Engineer: The target is a transcriptional regulator from Actinomycetes, possibly a single domain. Its site spans helices and loops rich in acidic residues.

Target sequence: MKPQTAAKKLNIYLPATPQEFQDSTVSHDEFVALQSDPPQWLQDLRREGPHPRPEVARKLGITITALKANDMDKPLTTADIKALLENQPEWLRSARSSLAENRPGAGTDES

Starting antibody Fv: VH: QVQLVQSGAEVKKPGASVKVSCKAFGYTSTRYSIHWVRQAPGQGLEWVGWINPNDGATNYAQKFQGRVTMTRDTSISTAYMELSRLRSDDTAVYYCARDKAYRGYFDIWGQGTMVTVSS VL: DIQMTQSPSSVSASVGDRVTIACRASESIRSYLNWYQQRPGKAPQLLIYAASKLHSGVPSRFSGSGSGTDFTLTINSLQPEDFATYYCQQNYSLSLTFGGGTKLEIK

Folding the sequences together gives this model.
């Protein structure tokens, strides 16, 4: 598979991967090995980021559209995401509330 | 038996070129990158560069840019390192080593090829 | 390039001894540090990767520790086959570099 496809399936930000990964095709067996026996750089990237857009949105509890609307459509680290969640700006509070209201069963329990 | 087997020792004069081969046995050679590492007599290990035999991509240490060429022939599971404009300080054992691509450490090494550069 | 400094350059020890070998990087390499053993006249062999993970088939008397810039290799009970030269190697940058080696000699 192409490196772009492999990065998407792994939920990782391609520009932060080793150059050999970016410059080479990824075989099926190598992809399975990356998942079952991840190298150090993959473990670090999954834990710390920077994270790709879909993963940033998921971790913040908002849509990608909300990220773009607030100039946050960029690869954030886990530390960046944690800081945003600990001291939420108004746009983030609004975006999180909007997504929660649109889910089935939203507003029944808070935990 | 997973192994890397290198070509035999070479004696060269300054200004010549040398081409060392590294043949892979017991595994699919296009799934691993091959690194070249040299060791001058009584000295430590020095990284020369890598080749990915799947697509032929290479990367060379800056010290060797313009003097080293790494190639492969996937039909015979063989990687090559050619070093040109040899000097006496290129005298070393040249190892090939296997990296399960993208990891940067070497689980299988060739036996080494002594290259002696003397007048 | 990231410079790797090993110490001591040589050490004499007896069978059964505990030996530690140090490796220092010129800048943080996180845990991207590997250890190799090279017996006289032989190619290097992988001992440890990712600072502390034992390669398959390596005896449990070998261990690695450290992160950032300072790393150690420990051999808890030296065996006759352990008398060799030990190299650290970083894989944090694209340009891989090795330490200068530590020669472990029989006393």
């Amino acid at each position: 598979m192409k490196p772009q496809t492999a990065a998407k399936k792994l939920n990782i930000y391609l520009p932060a991967t080793p150059q050999e990964f970016q410059d080479s095709t990824v075989s099926h067996d190598e992809f399975v090995a990356l998942q079952s026996d991840p190298p150090q750089w993959l473990q670090d990237l999954r834990r710390e980021g920077p994270h790709p857009r879909p993963e940033v949105a998921r971790k913040l509890g908002i849509t990608i559209t909300a990220l773009k609307a607030n100039d946050m459509d960029k690869p954030l680290t886990t530390a960046d995401i944690k800081a945003l969640l600990e001291n939420q700006p108004e746009w983030l509070r609004s975006a999180r509330s909007s997504l929660a209201e649109n889910r089935p069963g939203a507003g029944t329990d808070e935990s | 038996q997973v192994q890397l087997v290198q070509s035999g020792a070479e004696v060269k004069k300054p200004g010549a070129s040398v081409k060392v081969s590294c043949k892979a046995f017991g595994y699919t050679s296009t799934r691993y990158s091959i690194h070249w590492v040299r060791q001058a007599p009584g000295q430590g290990l020095e990284w020369v560069g890598w080749i990915n035999p799947n697509d032929g991509a290479t990367n060379y240490a800056q010290k060797f840019q313009g003097r080293v060429t790494m190639t492969r022939d996937t039909s015979i599971s063989t990687a090559y390192m050619e070093l040109s404009r040899l000097r006496s300080d290129d005298t070393a054992v040249y190892y090939c080593a296997r990296d399960k691509a993208y990891r940067g450490y070497f689980d299988i090494w060739g036996q080494g090829t002594m290259v002696t550069v003397s007048s | 390039d990231i410079q790797m400094t090993q110490s001591p350059s040589s050490v004499s020890a007896s069978v059964g001894d505990r030996v530690t070998i140090a490796c220092r990087a010129s800048e943080s390499i996180r845990s991207y540090l590997n250890w190799y053993q090279q017996r006289p006249g032989k190619a290097p062999q992988l001992l440890i990767y990712a600072a502390s993970k034992l390669h398959s088939g390596v005896p449990s008397r070998f261990s690695g520790s450290g992160s950032g810039t300072d790393f150690t290799l420990t051999i808890n009970s030296l065996q006759p086959e352990d008398f060799a030269t030990y190299y650290c190697q970083q894989n944090y940058s694209l340009s891989l570099t090795f330490g200068g080696g530590t020669k472990l000699e029989i006393k």

Analyst: Every structure and binding verdict here is computed, not measured. H: and L: mark the binder's heavy and light chains, each numbered sequentially; target residues have no prefix.

Engineer: Verdict on D to K at position H:55 with Y to N at position L:32?

Analyst: Predicted detrimental. H:D55 in CDR-H2 only grazes D23, S24 and T25, while L:Y32 in CDR-L1 lies against Q40, W41 and D44, hydrogen-bonding to D44. The variant cannot be placed reliably, and neither mutation can be blamed alone.

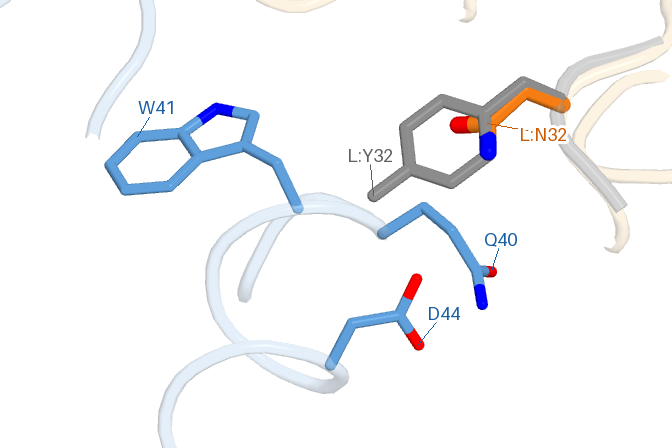
Y to N at L:32, overlaid on the earlier pose, with the old side chain gray, the new orange, and target Q40, W41 and D44 blue. Dashes in these pictures mark polar contacts in a single prediction; the description keeps to bonds found in a majority of the models.

Engineer: Does R to S at position H:31 with Y to F at position H:102 hurt binding?

Analyst: No, it is predicted to help, and becomes the current lead. In CDR-H1, either H:31 residue touches D29. In CDR-H3, phenylalanine keeps E20, F21, E30 and the backbone hydrogen bond to W41, but trades W41 packing for V26 and L34. Losing the hydroxyl may suit those nonpolar neighbours, though neither mutation is isolated.

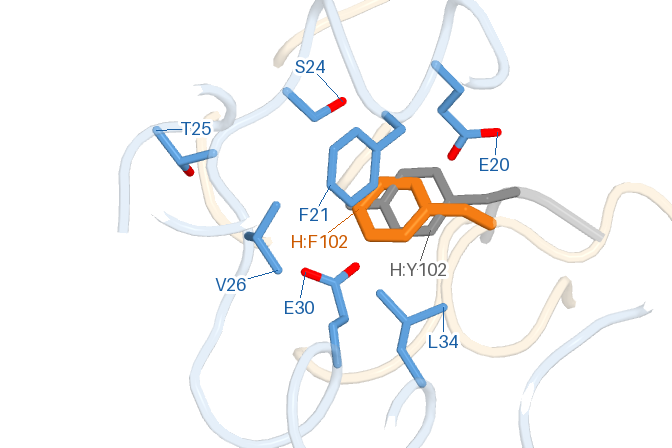
Y to F at H:102, with E20, F21, V26, E30 and L34.

Engineer: Should N to S at position H:52 go into affinity maturation?

Analyst: Yes; it boosts modelled binding and is carried forward. This CDR-H2 residue gives up a hydrogen bond to E30 and merely brushes S24, while H:N54 gains one to the T25 backbone. A smaller residue may let its neighbour settle better.

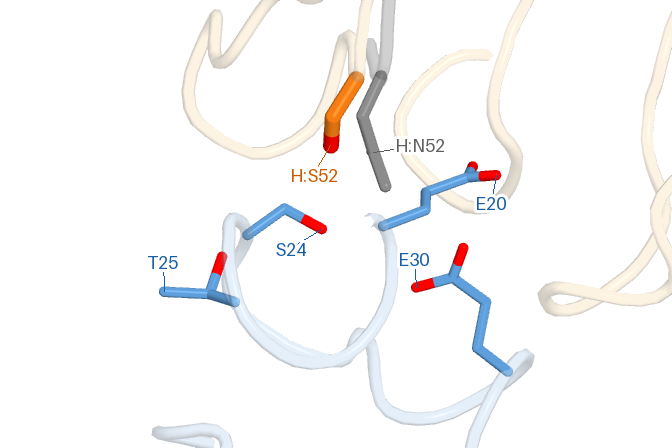
N to S at H:52, with S24, T25 and E30.

Engineer: Verdict on F to R at position H:102?

Analyst: Detrimental in the model. Arginine adds a salt bridge with E30 and hydrogen bonds to S24 and the E20 and T25 backbones. However, V26 and L34 packing disappears, as do the H:S31 bonds to S27 and D29. The polar gains apparently cannot replace the ring's fit.

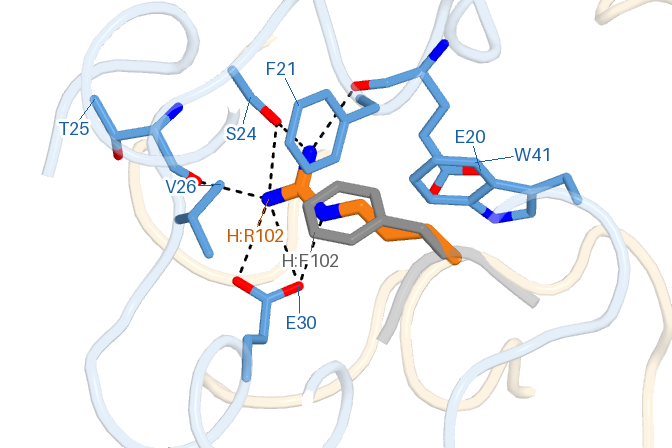
F to R at H:102, with E20, F21, S24, T25 and E30.

Engineer: Does S to G at position H:31 with L to R at position L:94 hurt?

Analyst: No, predicted binding is essentially unchanged, so the current lead stays. Glycine loses the hydrogen bonds to S27 and D29, but H:T30 takes them over, perhaps compensating. In CDR-L3, arginine rests against Q19 as leucine does.

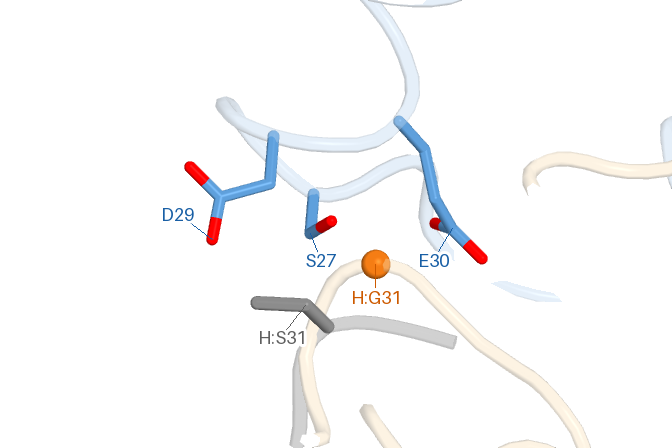
S to G at H:31, with S27, D29 and E30.

Engineer: Should S to Y at position H:33 go into maturation?

Analyst: No; it is expected to undermine binding severely. This CDR-H1 serine hydrogen-bonds to E20, and with tyrosine no dependable pose emerges. The ring is probably too bulky here.

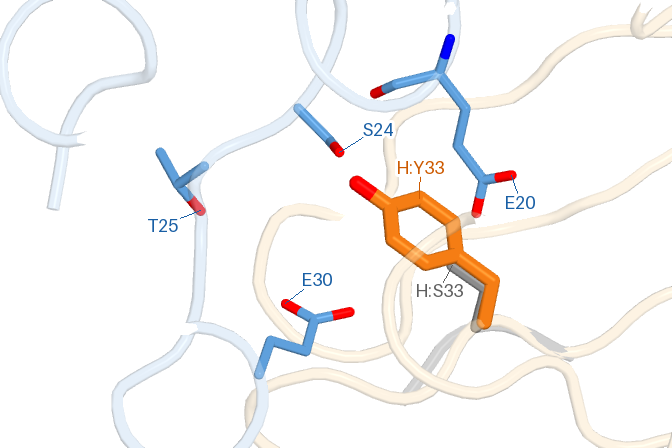
S to Y at H:33, overlaid on the earlier pose, with E20, S24, T25 and E30.

Engineer: Verdict on D to T at position H:55?

Analyst: Strongly detrimental, by prediction. In the current lead, aspartate sits against S24 and T25 and hydrogen-bonds to both the side chain and backbone of T25. Threonine holds no lasting contact, perhaps because its branched side chain lacks the reach.

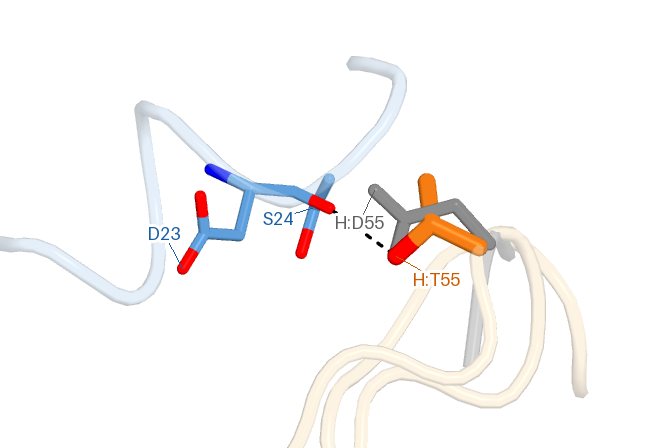
D to T at H:55, the old binder overlaid on the new pose, with D23 and S24.

Engineer: Does L to Y at position L:96 hurt binding?

Analyst: No, it helps in the model, and this variant becomes the current lead. Leucine in CDR-L3 has no stable target contact, whereas tyrosine lies against E20 and hydrogen-bonds to it, plausibly because it offers the carboxylate a long-reaching donor. L:K53 also gains a bond to Q40.

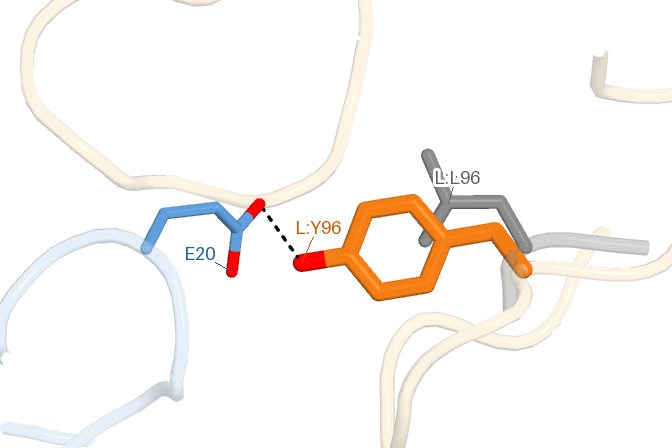
L to Y at L:96, with E20.

Engineer: Should R to G at position L:30 be included?

Analyst: No; predicted binding falls sharply. This CDR-L1 arginine forms salt bridges with D44 and E48 on a target helix. Glycine loses both, and a new hydrogen bond from H:N59 to D23 apparently cannot compensate.

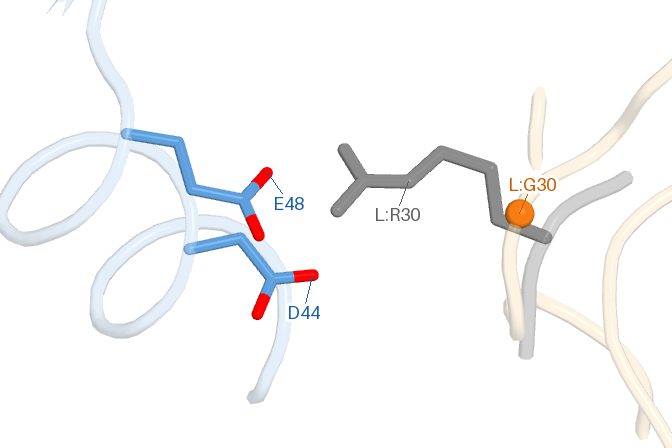
R to G at L:30, with D44 and E48.

Engineer: Verdict on R to E at position H:103?

Analyst: Predicted to be very detrimental. The CDR-H3 arginine pairs with the charge of D37, hydrogen-bonds to its backbone and leans on P39. Glutamate leaves no trustworthy pose, probably because it sets one acid against another.

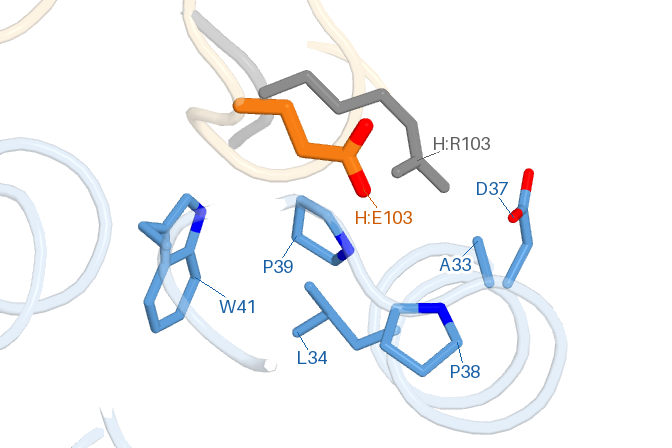
R to E at H:103, overlaid on the earlier pose, with D37, P38 and P39.

Engineer: Does D to N at position H:55 hurt?

Analyst: No, computed binding is about the same, and the current lead keeps aspartate. Asparagine stays against S24 and T25, bonding to the D23 backbone instead of T25. Given the threonine result, shape seems to matter more than negative charge.

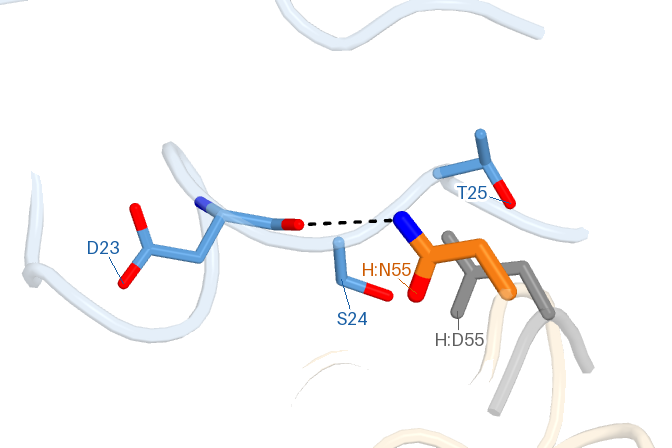
D to N at H:55, with D23, S24 and T25.

Engineer: Should S to N at position H:52 with D to S at position H:99 go forward?

Analyst: No; the pair weakens modelled binding. Serine in CDR-H3 removes a like charge near E20, and H:K100 gains a salt bridge with D37. But asparagine only skims S24, T25 and E30, while H:S31, H:N54 and H:D55 each lose packing. The earlier H:52 result makes asparagine a suspect; the effect of H:S99 alone is unknown.

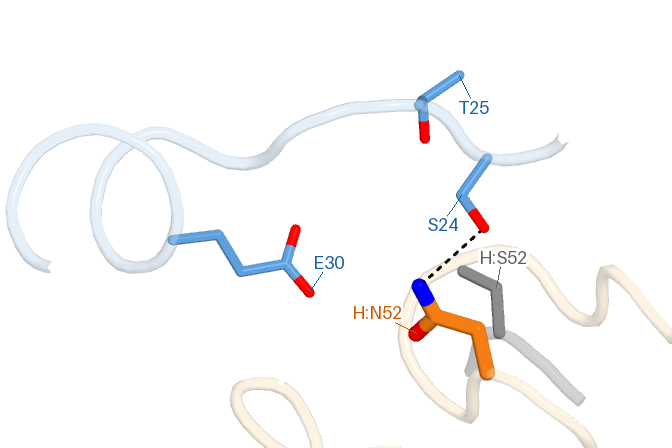
S to N at H:52, with S24, T25 and E30.

Engineer: Verdict on D to R at position H:55?

Analyst: Heavily detrimental in the prediction. Arginine keeps the T25 backbone bond, hydrogen-bonds to S24 and forms a salt bridge with E30. It loses the T25 side-chain bond and S24 packing, and H:N54 and L:R30 lose packing too. These contacts hardly explain so large a drop, though its length may disturb the fit.

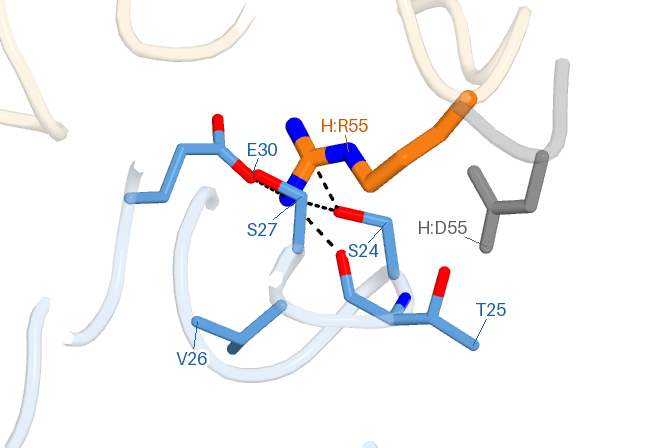
D to R at H:55, with S24, T25 and E30.

Engineer: Does A to P at position H:101 hurt?

Analyst: Yes, it hurts predicted binding badly. Alanine in CDR-H3 nestles against E30 and L34. Proline keeps only E30, and packing on D29, S27 and T25 is lost elsewhere. Its rigid backbone may reshape the loop beside H:F102.

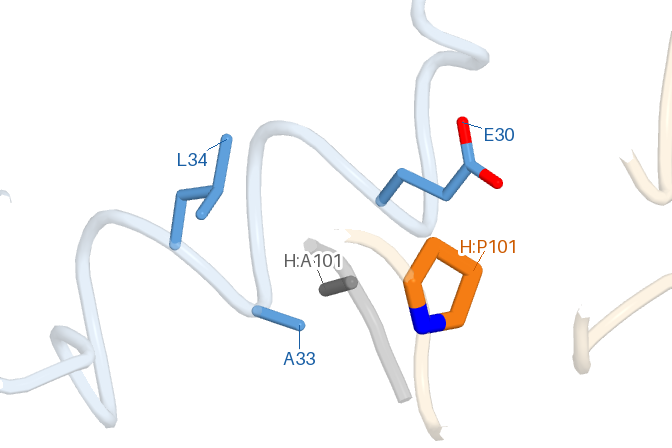
A to P at H:101, with E30, A33 and L34.

Engineer: Should Y to K at position L:96 go into maturation?

Analyst: Optional; modelled binding seems unaffected, and tyrosine stays. Lysine replaces the hydrogen bond and packing on E20 with a salt bridge, and H:D99 no longer sits close to that acid. Either way of engaging E20 appears to serve.

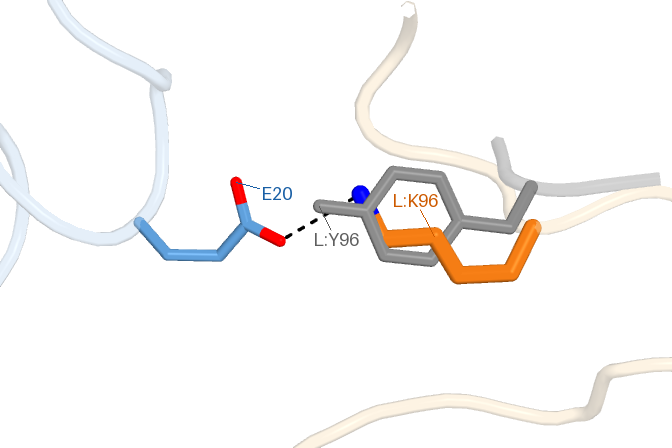
Y to K at L:96, with E20.

Engineer: Verdict on S to G at position H:33?

Analyst: Predicted neutral, so serine remains. It now only grazes E30, and glycine makes no persistent contact. Some contacts with D29 and Q40 vanish elsewhere without evident cost. Set beside tyrosine, this suggests small size matters more than the hydroxyl.

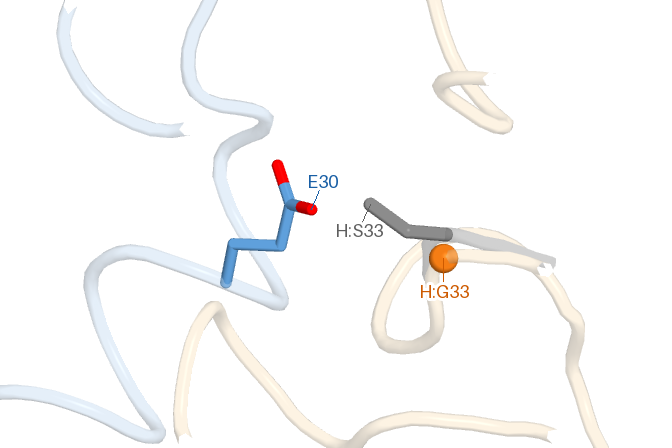
S to G at H:33, with E30.

Engineer: Which design is best overall?

Analyst: The one combining R to S at H:31, N to S at H:52, Y to F at H:102 and L to Y at L:96. It is predicted to bind far better than the start, with moderate confidence in its interface.

Its sequence: VH: QVQLVQSGAEVKKPGASVKVSCKAFGYTSTSYSIHWVRQAPGQGLEWVGWISPNDGATNYAQKFQGRVTMTRDTSISTAYMELSRLRSDDTAVYYCARDKAFRGYFDIWGQGTMVTVSS VL: DIQMTQSPSSVSASVGDRVTIACRASESIRSYLNWYQQRPGKAPQLLIYAASKLHSGVPSRFSGSGSGTDFTLTINSLQPEDFATYYCQQNYSLSYTFGGGTKLEIK

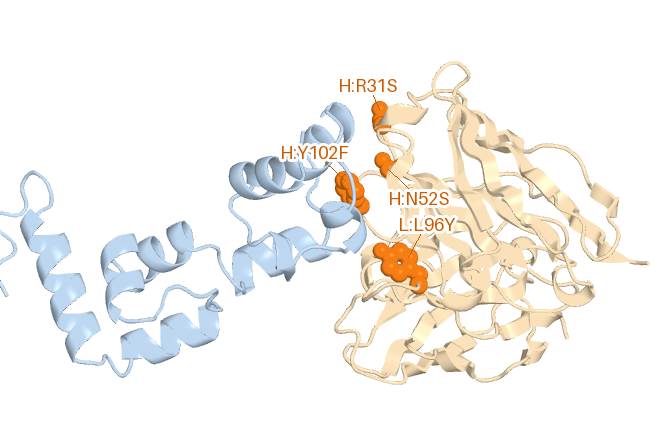
The final complex, target pale blue and binder pale orange, with side chains that differ from the start as orange spheres.

Engineer: What does this target want from a binder?

Analyst: The predictions favor partners for its acids: arginine at L:30 for D44 and E48, arginine at H:103 for D37, and tyrosine or lysine at L:96 for E20. They favor phenylalanine at H:102 against F21 and V26, with alanine beside it at H:101, and the best design retains L:Y32 against Q40, W41 and D44. Small residues suit H:33 and H:52, and aspartate or asparagine at H:55 fits the S24 and T25 loop.

They disfavor removing or reversing those arginine charges, bulk at H:33, proline at H:101 and threonine at H:55. Nor is positive charge welcome everywhere: arginine at H:55 or H:102 gains a salt bridge yet lowers predicted binding.